The target is a bacterial thioesterase domain-containing protein. Its binding site is a face of beta strands bordered by loops, and the binder is a 112-residue nanobody.

Target sequence: MHWHETNVTVRFNEADQWGMVWYANYFAYVEVARTEVLESVDLLPNQLVDLGFIAPIIHLECDYKAPARYNQKLTVRLTLLPQDVARLVFAFEIVDAEDRTCMVRGSTHQVLLKSNGTMVYKLKGELEKRIHRLARYFEVGTMH

Starting nanobody: EVQLVESGGGLVQAGGSLRLSCVASGIIVEDNLLAWYRQPPGNERDWVATIWINETFYADSVKGRFTVSRDNAKNTLYLQMNSLEPEDTATYYCWDYHNEIWGQGTLVTVSS

Folding the sequences together gives this model.
């Protein structure tokens, strides 16, 4: 199991009136990491649509351990969890880039659907190939 | 030094139950992404279950029969195995994703 790491710096407009990162902005940092990985295996949203699929987020978890602040340097750590269904579950941590103190941690859950909204029960074709490349990047075992 | 020590394996009849333990040192189980894997005799190591924060995930072959949990006060990861089948015969390992370390394993044998 491999972690993908991305560095981000907290911008002024990402902090609230208490100088702390607004709780929702942590998902924007996670999105940076997810986008880097998904691009590397040709699974960006537009690339999925071109194959006739969509992958909406259906569930998010976030555990807020410590506040991040303006101009703080953070490392987003991302990995893919094993799943037996046509779902993508990413586990994440956002840590201080220097001392590795955990700011937030959680998961994002996506379901794989055909563009008409029906479930994908079994991976096949080009979608299967790209999902297998994603799994190999994270050194995850067999995915369905 | 990070160590994971599994225990609770043994011989059990089909339909029986066992609870495996993985005692951790050098990490805090609540803070780490942890999993159970198993290696059947003569086969490769297979994923069984994962626990992350309050989320649990299971392989289809064990779903509904096995439960992963932890006791943070004892710094211990558990695998409760119910309705055991001969196909569950394996050496069971706990795995820490953060440090990339295995325990030494505990053997479970399920007889017909």
């Amino acid at each position: 199991m491999h972690w993908h790491e991305t560095n981000v710096t907290v911008r002024f407009n990402e902090a609230d009136q208490w100088g702390m990162v607004w709780y929702a902005n942590y998902f924007a940092y996670v999105e940076v990491a997810r986008t880097e990985v998904l691009e590397s295996v040709d699974l960006l949203p537009n690339q999925l649509v071109d194959l006739g699929f969509i992958a909406p987020i259906i569930h998010l978890e976030c555990d807020y351990k410590a506040p991040a602040r303006y101009n703080q340097k953070l490392t987003v750590r991302l990995t893919l969890l094993p799943q037996d269904v046509a779902r993508l579950v990413f586990a994440f941590e956002i840590v201080d880039a220097e001392d590795r103190t955990c700011m937030v941690r959680g998961s994002t859950h996506q379901v794989l659907l055909k563009s008409n909204g029906t479930m994908v029960y079994k991976l096949k074709g080009e979608l299967e190939k790209r999902i297998h490349r994603l799994a190999r990047y994270f050194e995850v075992g067999t995915m369905h | 030094e990070v160590q994971l020590v599994e225990s609770g394996g043994g011989l059990v009849q089909a339909g029986g139950s066992l609870r495996l333990s993985c005692v951790a040192s050098g990490i805090i189980v609540e803070d780490n992404l942890l999993a159970w894997y198993r290696q059947p005799p003569g086969n490769e190591r297979d994923w069984v279950a994962t626990i992350w924060i309050n989320e649990t995930f299971y392989a289809d072959s064990v779903k509904g029969r096995f439960t992963v949990s932890r006791d943070n006060a004892k710094n211990t990861l558990y695998l409760q195995m119910n309705s055991l089948e001969p196909e569950d015969t394996a050496t069971y390992y706990c795995w820490d994703y953060h440090n990339e370390i295995w325990g030494q394993g505990t053997l479970v044998t399920v007889s017909s």

Nothing here has been tested at the bench: all structures and effects on binding are computed. Residues are numbered sequentially along each chain, not by an antibody scheme, and every mutation is in the binder.

L33, in the binder's CDR1 loop, rests against target W3 and L81. Is L33I predicted to hold the target more firmly than the starting design does?

Result: Yes, more firmly, and it becomes the best design so far. Isoleucine keeps both partners, while binder Y97 now reaches target L81. Branching closer to the backbone may help the loops settle on this hydrophobic patch.

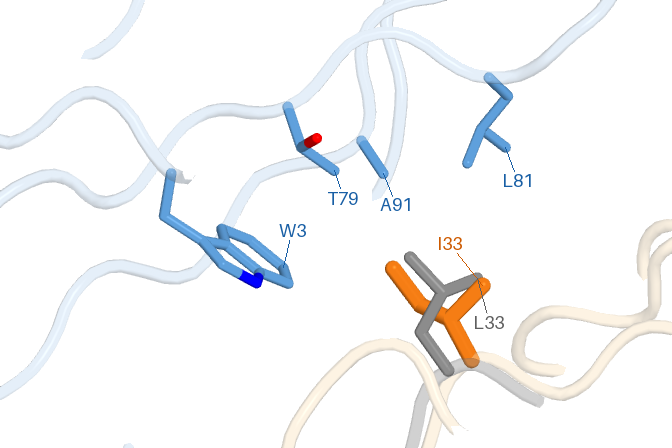
L33I, with the old side chain gray, the new one orange, and target W3, T79, L81 and A91 blue. Throughout, dashed lines are the polar contacts of just the one model drawn; the text goes by what most predictions agree on, which may be fewer bonds.

A59 in CDR2 only grazes target D84. Would A59G give a better predicted binder?

Result: No, a roughly equivalent one, so A59 stays. Glycine grazes D84 too, and binder W95 picks up target V140 without evident benefit. The methyl group seems to contribute little.

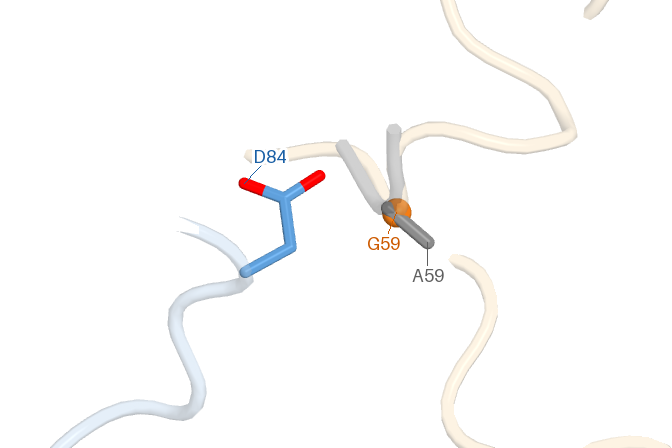
A59G beside target D84.

I33 touches target W3 and L81, I53 in CDR2 leans on target R105, and A59 brushes target D84. Does combining I33Y, I53V and A59I weaken the modelled interaction?

Result: Yes, greatly, and the candidate is dropped. No reliable binding arrangement emerges. Tyrosine may be too bulky for position 33, but the mutations' effects cannot be separated.

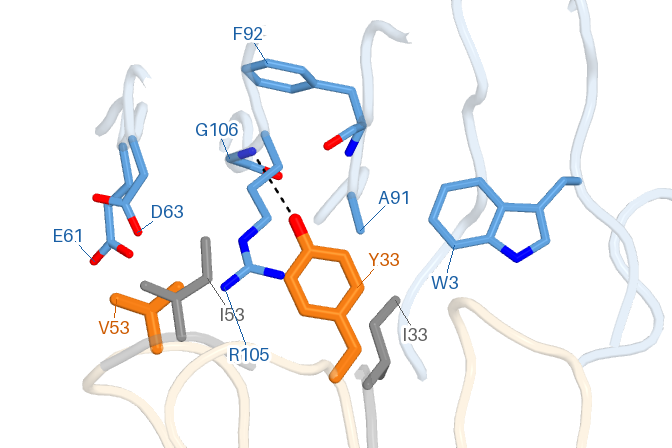
I33Y and I53V with target W3, D63, A91 and R105.

D31 in CDR1 forms a salt bridge with target R105, I33 meets target W3 and L81, and F57 in CDR2 covers target L81, V89 and H109. Do D31M, I33V and F57L together undermine predicted binding?

Result: Yes, severely, and none is kept. Methionine cannot form the salt bridge, valine reaches only W3, and leucine retains only L81. Lost charge pairing and thinner packing could both contribute.

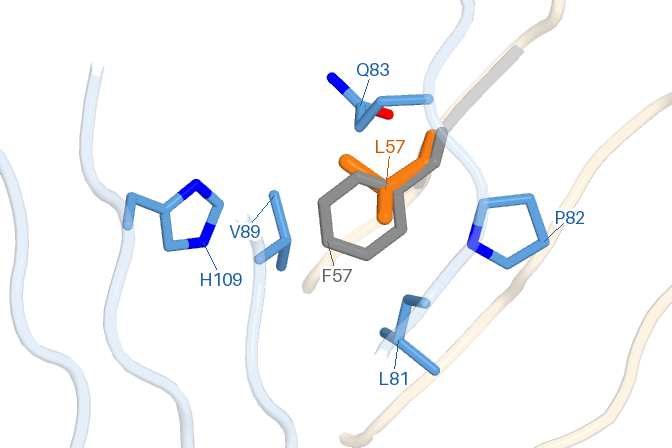
F57L among target L81, P82, Q83, V89 and H109.

E55 in CDR2 hydrogen-bonds to target S107 and H109 while lying against the like-charged E61. In CDR3, Y97 touches target M1 and L81 and has a backbone hydrogen bond to W3, and E100 also touches M1. How do E55L, Y97I and E100I rate as a joint modification?

Result: Very harmful, by prediction, and they are discarded. The binder cannot be placed with confidence. Replacing these side chains with hydrocarbon may sacrifice useful polar contacts, though no single mutation can be blamed.

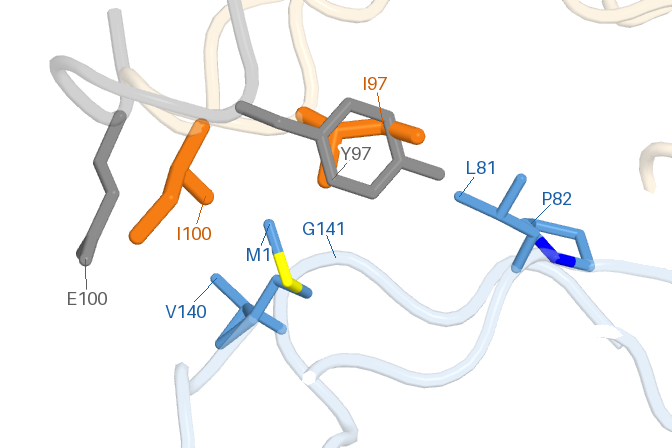
Y97I and E100I near target M1, L81, P82 and V140.

D31 pairs its negative charge with target R105. Is D31P expected to grip more firmly than the best design so far?

Result: No, far less firmly, so D31 stays. Proline hardly reaches R105. Losing the salt bridge probably matters, and the rigid ring may also distort CDR1.

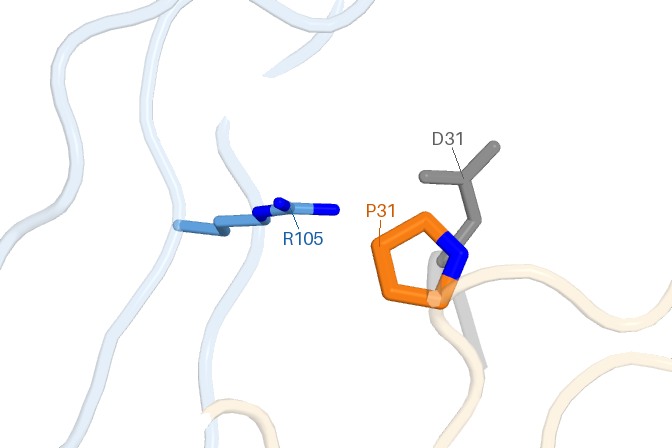
D31P beside target R105.

I53 lies against target R105. Would choosing I53T give a better binder in the model?

Result: No, one about as good, and it is not adopted. Threonine keeps the R105 contact, suggesting that this position does not need a purely hydrophobic side chain.

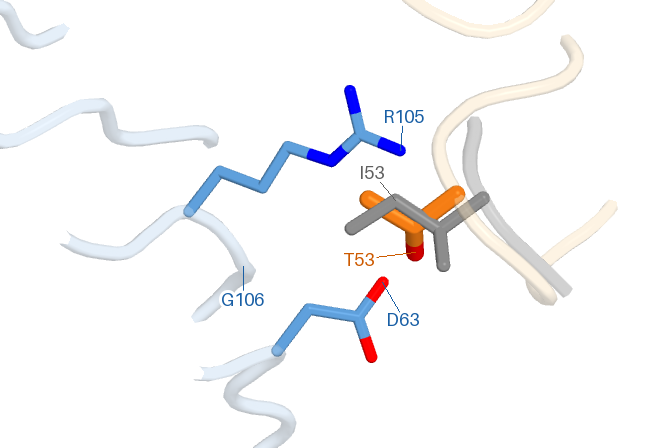
I53T with target D63, R105 and G106.

W52 in CDR2 sits against target A91, E93 and R105 and hydrogen-bonds to the backbone of G106. D31 bridges to target R105, and E100 touches target M1. Does the combination D31W, W52F and E100D weaken the predicted interaction?

Result: Yes, sharply, and it is set aside. The model finds no dependable placement. Tryptophan at 31 lacks the charge, and phenylalanine at 52 lacks a ring NH to donate to G106, so either could be responsible.

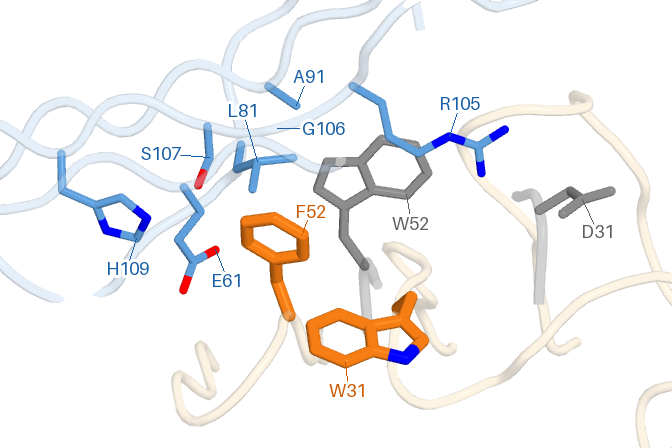
W52F and D31W with target A91, R105, G106 and S107.

Y97 contacts target M1 and L81, with a backbone hydrogen bond to target W3. Is Y97H predicted to undermine what the best design so far does well?

Result: No, it builds on it and is carried forward with L33I. Histidine nestles against target W3 and T79 and hydrogen-bonds to T79. The smaller ring seems to put a polar atom where the threonine can use it, outweighing the contacts given up.

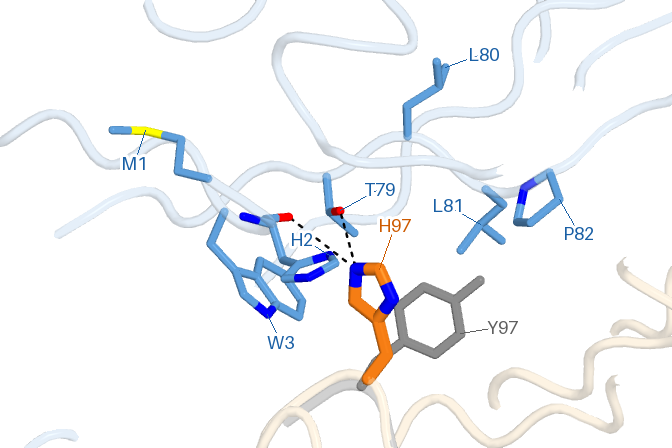
Y97H among target M1, W3, T79 and L81.

D31 still holds its salt bridge to target R105. How does D31A rate for binding?

Result: Harmful, the model predicts, and it is not kept. Alanine merely skims target E93 and R105. Because it lacks proline's backbone restrictions, this result points more directly to the value of the salt bridge.

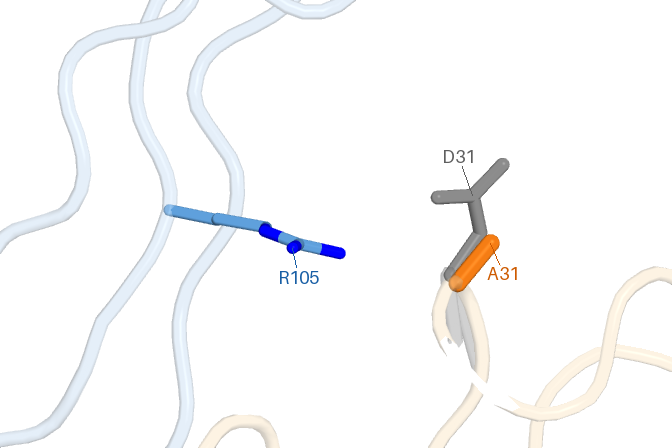
D31A beside target R105.

I33 rests on target W3 and L81, F57 on target L81, V89 and H109, and H97 on target W3 and its hydrogen-bond partner T79. Do I33L, F57K and H97Y together leave the target more firmly bound in the model?

Result: No, much less firmly, and the candidate is dropped. No trustworthy complex is obtained. The reversions undo earlier gains, leaving the starting sequence plus F57K. Since the start does have a defined interface, a charged lysine on this largely hydrophobic patch probably adds harm of its own.

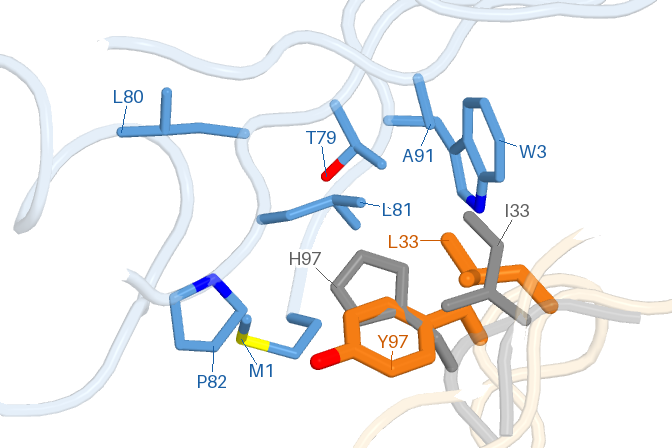
H97Y and I33L with target W3, T79, L81 and A91.

A59 makes only glancing contact with target D84. Would A59P be expected to make a better binder?

Result: No, a comparable one, so alanine remains. Proline presses against D84, but binder D60 loses its packing there. The gain and loss may cancel.

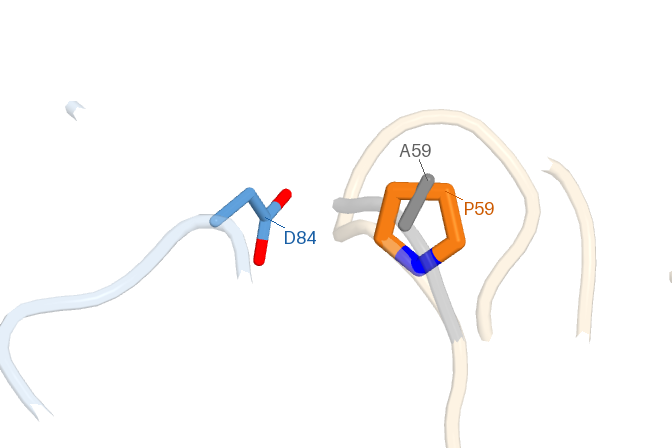
A59P beside target D84.

N32 in CDR1 has no consistent target partner, I53 leans on target R105, and E100 now just brushes target H2. Do N32H, I53D and E100N together weaken the computed interaction?

Result: No, it tightens, and all three join the best design so far. D53 keeps the packing on R105 and adds a salt bridge, although it also lies against the like-charged target D63. H32 finds no steady partner, N100 grazes target T142, and H97 loses its packing on target W3. The new salt bridge is a plausible explanation, but no candidate isolates it.

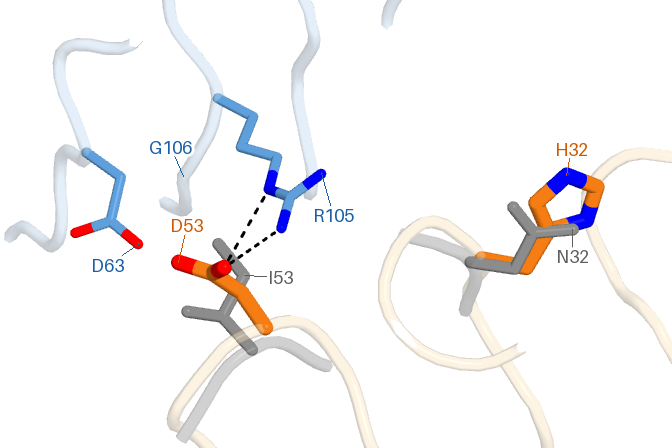
I53D and N32H with target D63, R105 and G106.

W52 spans target A91, E93 and R105 and hydrogen-bonds to the G106 backbone. Does W52Y undermine the predicted binding of the best design so far?

Result: Yes, it does, and W52 stays. Tyrosine touches A91, R105 and G106 but gives up E93, and its hydrogen bond goes to the backbone of target F92. Binder W102 also gains contact with target M143. Tryptophan's broader ring apparently fits this surface better.

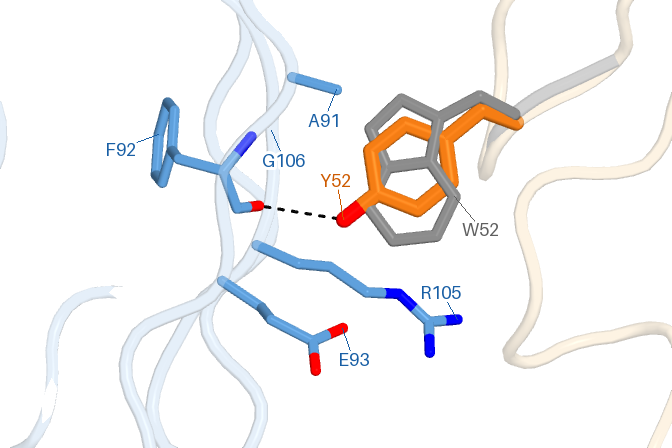
W52Y among target A91, F92, E93, R105 and G106.

The same W52 touches both the acidic E93 and the basic R105 of the target. How would you rate W52R?

Result: Strongly harmful to predicted binding, so it is rejected. Arginine keeps target A91, forms a salt bridge with E93 and hydrogen-bonds to the F92 and G106 backbones. However, it brings positive charge close to R105, and binder D53 loses its packing on that residue. Repulsion and the missing aromatic surface probably outweigh the new bonds.

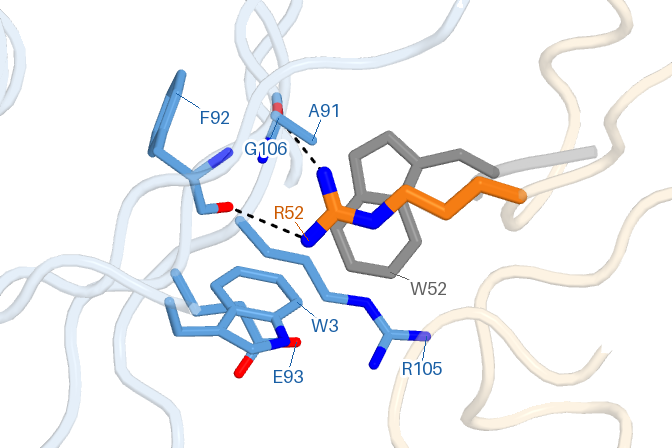
W52R with target A91, F92, E93, R105 and G106.

H98 in CDR3 lies against target W3 and hydrogen-bonds to target E93. Is H98F predicted to bind more firmly than the best design so far?

Result: No, far less firmly, and H98 is retained. The binder's position becomes too uncertain to read contacts from. Phenylalanine is aromatic but has no ring nitrogens, so the lost hydrogen bond is a likely cause, perhaps along with the extra bulk.

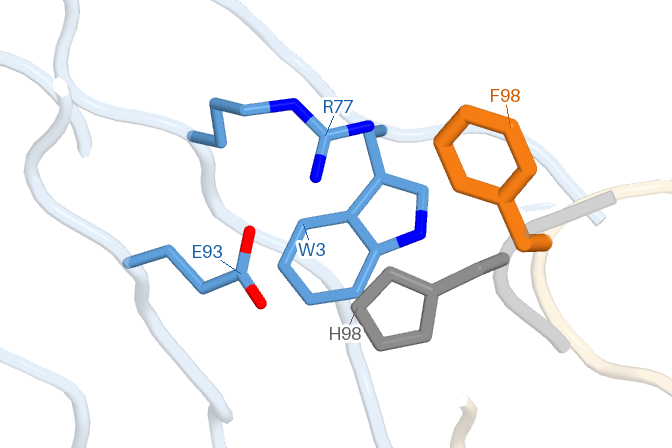
H98F near target W3, R77 and E93.

E30 in CDR1 makes a backbone hydrogen bond to target R105, D53 forms a salt bridge with that arginine, and E55 hydrogen-bonds to target S107 and H109. Would E30L, D53P and E55Y together give a better predicted binder?

Result: No, a much worse one, and they are not kept. With no convincing complex to inspect, the cause is uncertain. The mutations strip negative charge from around R105 and H109, and proline may also reshape CDR2.

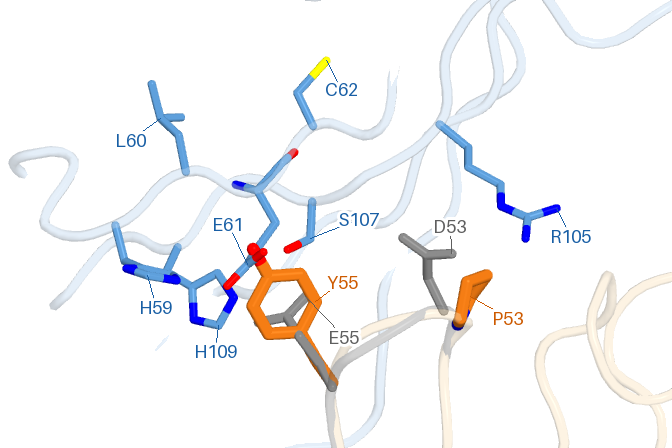
E55Y and D53P laid onto the earlier design's pose, with target E61, R105, S107 and H109.

The best design overall carries N32H, L33I, I53D, Y97H and E100N. It is predicted to bind far better than the start, with a confidently modelled interface.

Final nanobody: EVQLVESGGGLVQAGGSLRLSCVASGIIVEDHILAWYRQPPGNERDWVATIWDNETFYADSVKGRFTVSRDNAKNTLYLQMNSLEPEDTATYYCWDHHNNIWGQGTLVTVSS

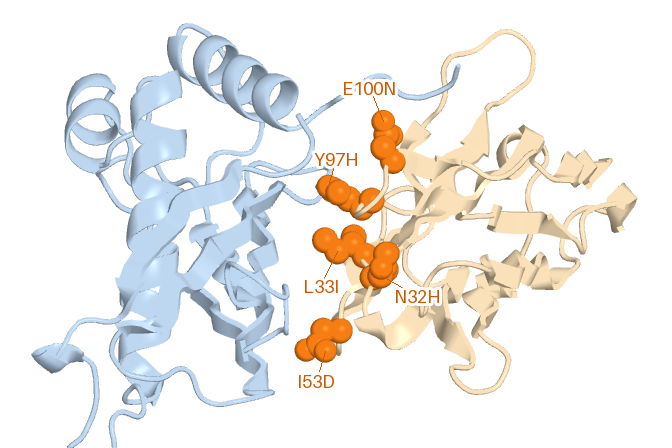
The whole final complex, with the target pale blue, the binder pale orange and the side chains that differ from the start as orange spheres.

The predictions favor a binder that surrounds target R105, with an aspartate at 31, a backbone hydrogen bond from 30 and a tryptophan at 52. An aspartate at 53 also appears to suit, although its support comes from a combined change. On the hydrophobic surface formed by target W3, L81 and V89, they favor isoleucine at 33 and, less directly, keeping phenylalanine at 57. In CDR3 they favor histidines at 97 and 98, whose polar rings hydrogen-bond to target T79 and E93. Binder E55 is probably worth keeping for its bonds to target S107 and H109, though it is never changed alone. Position 59 accepts glycine or proline with little predicted effect.

The changes to avoid, by these predictions, are removing the charge at 31, putting tyrosine or especially arginine at 52, replacing H98 with a nonpolar ring, and probably shrinking or charging the side chain at 57.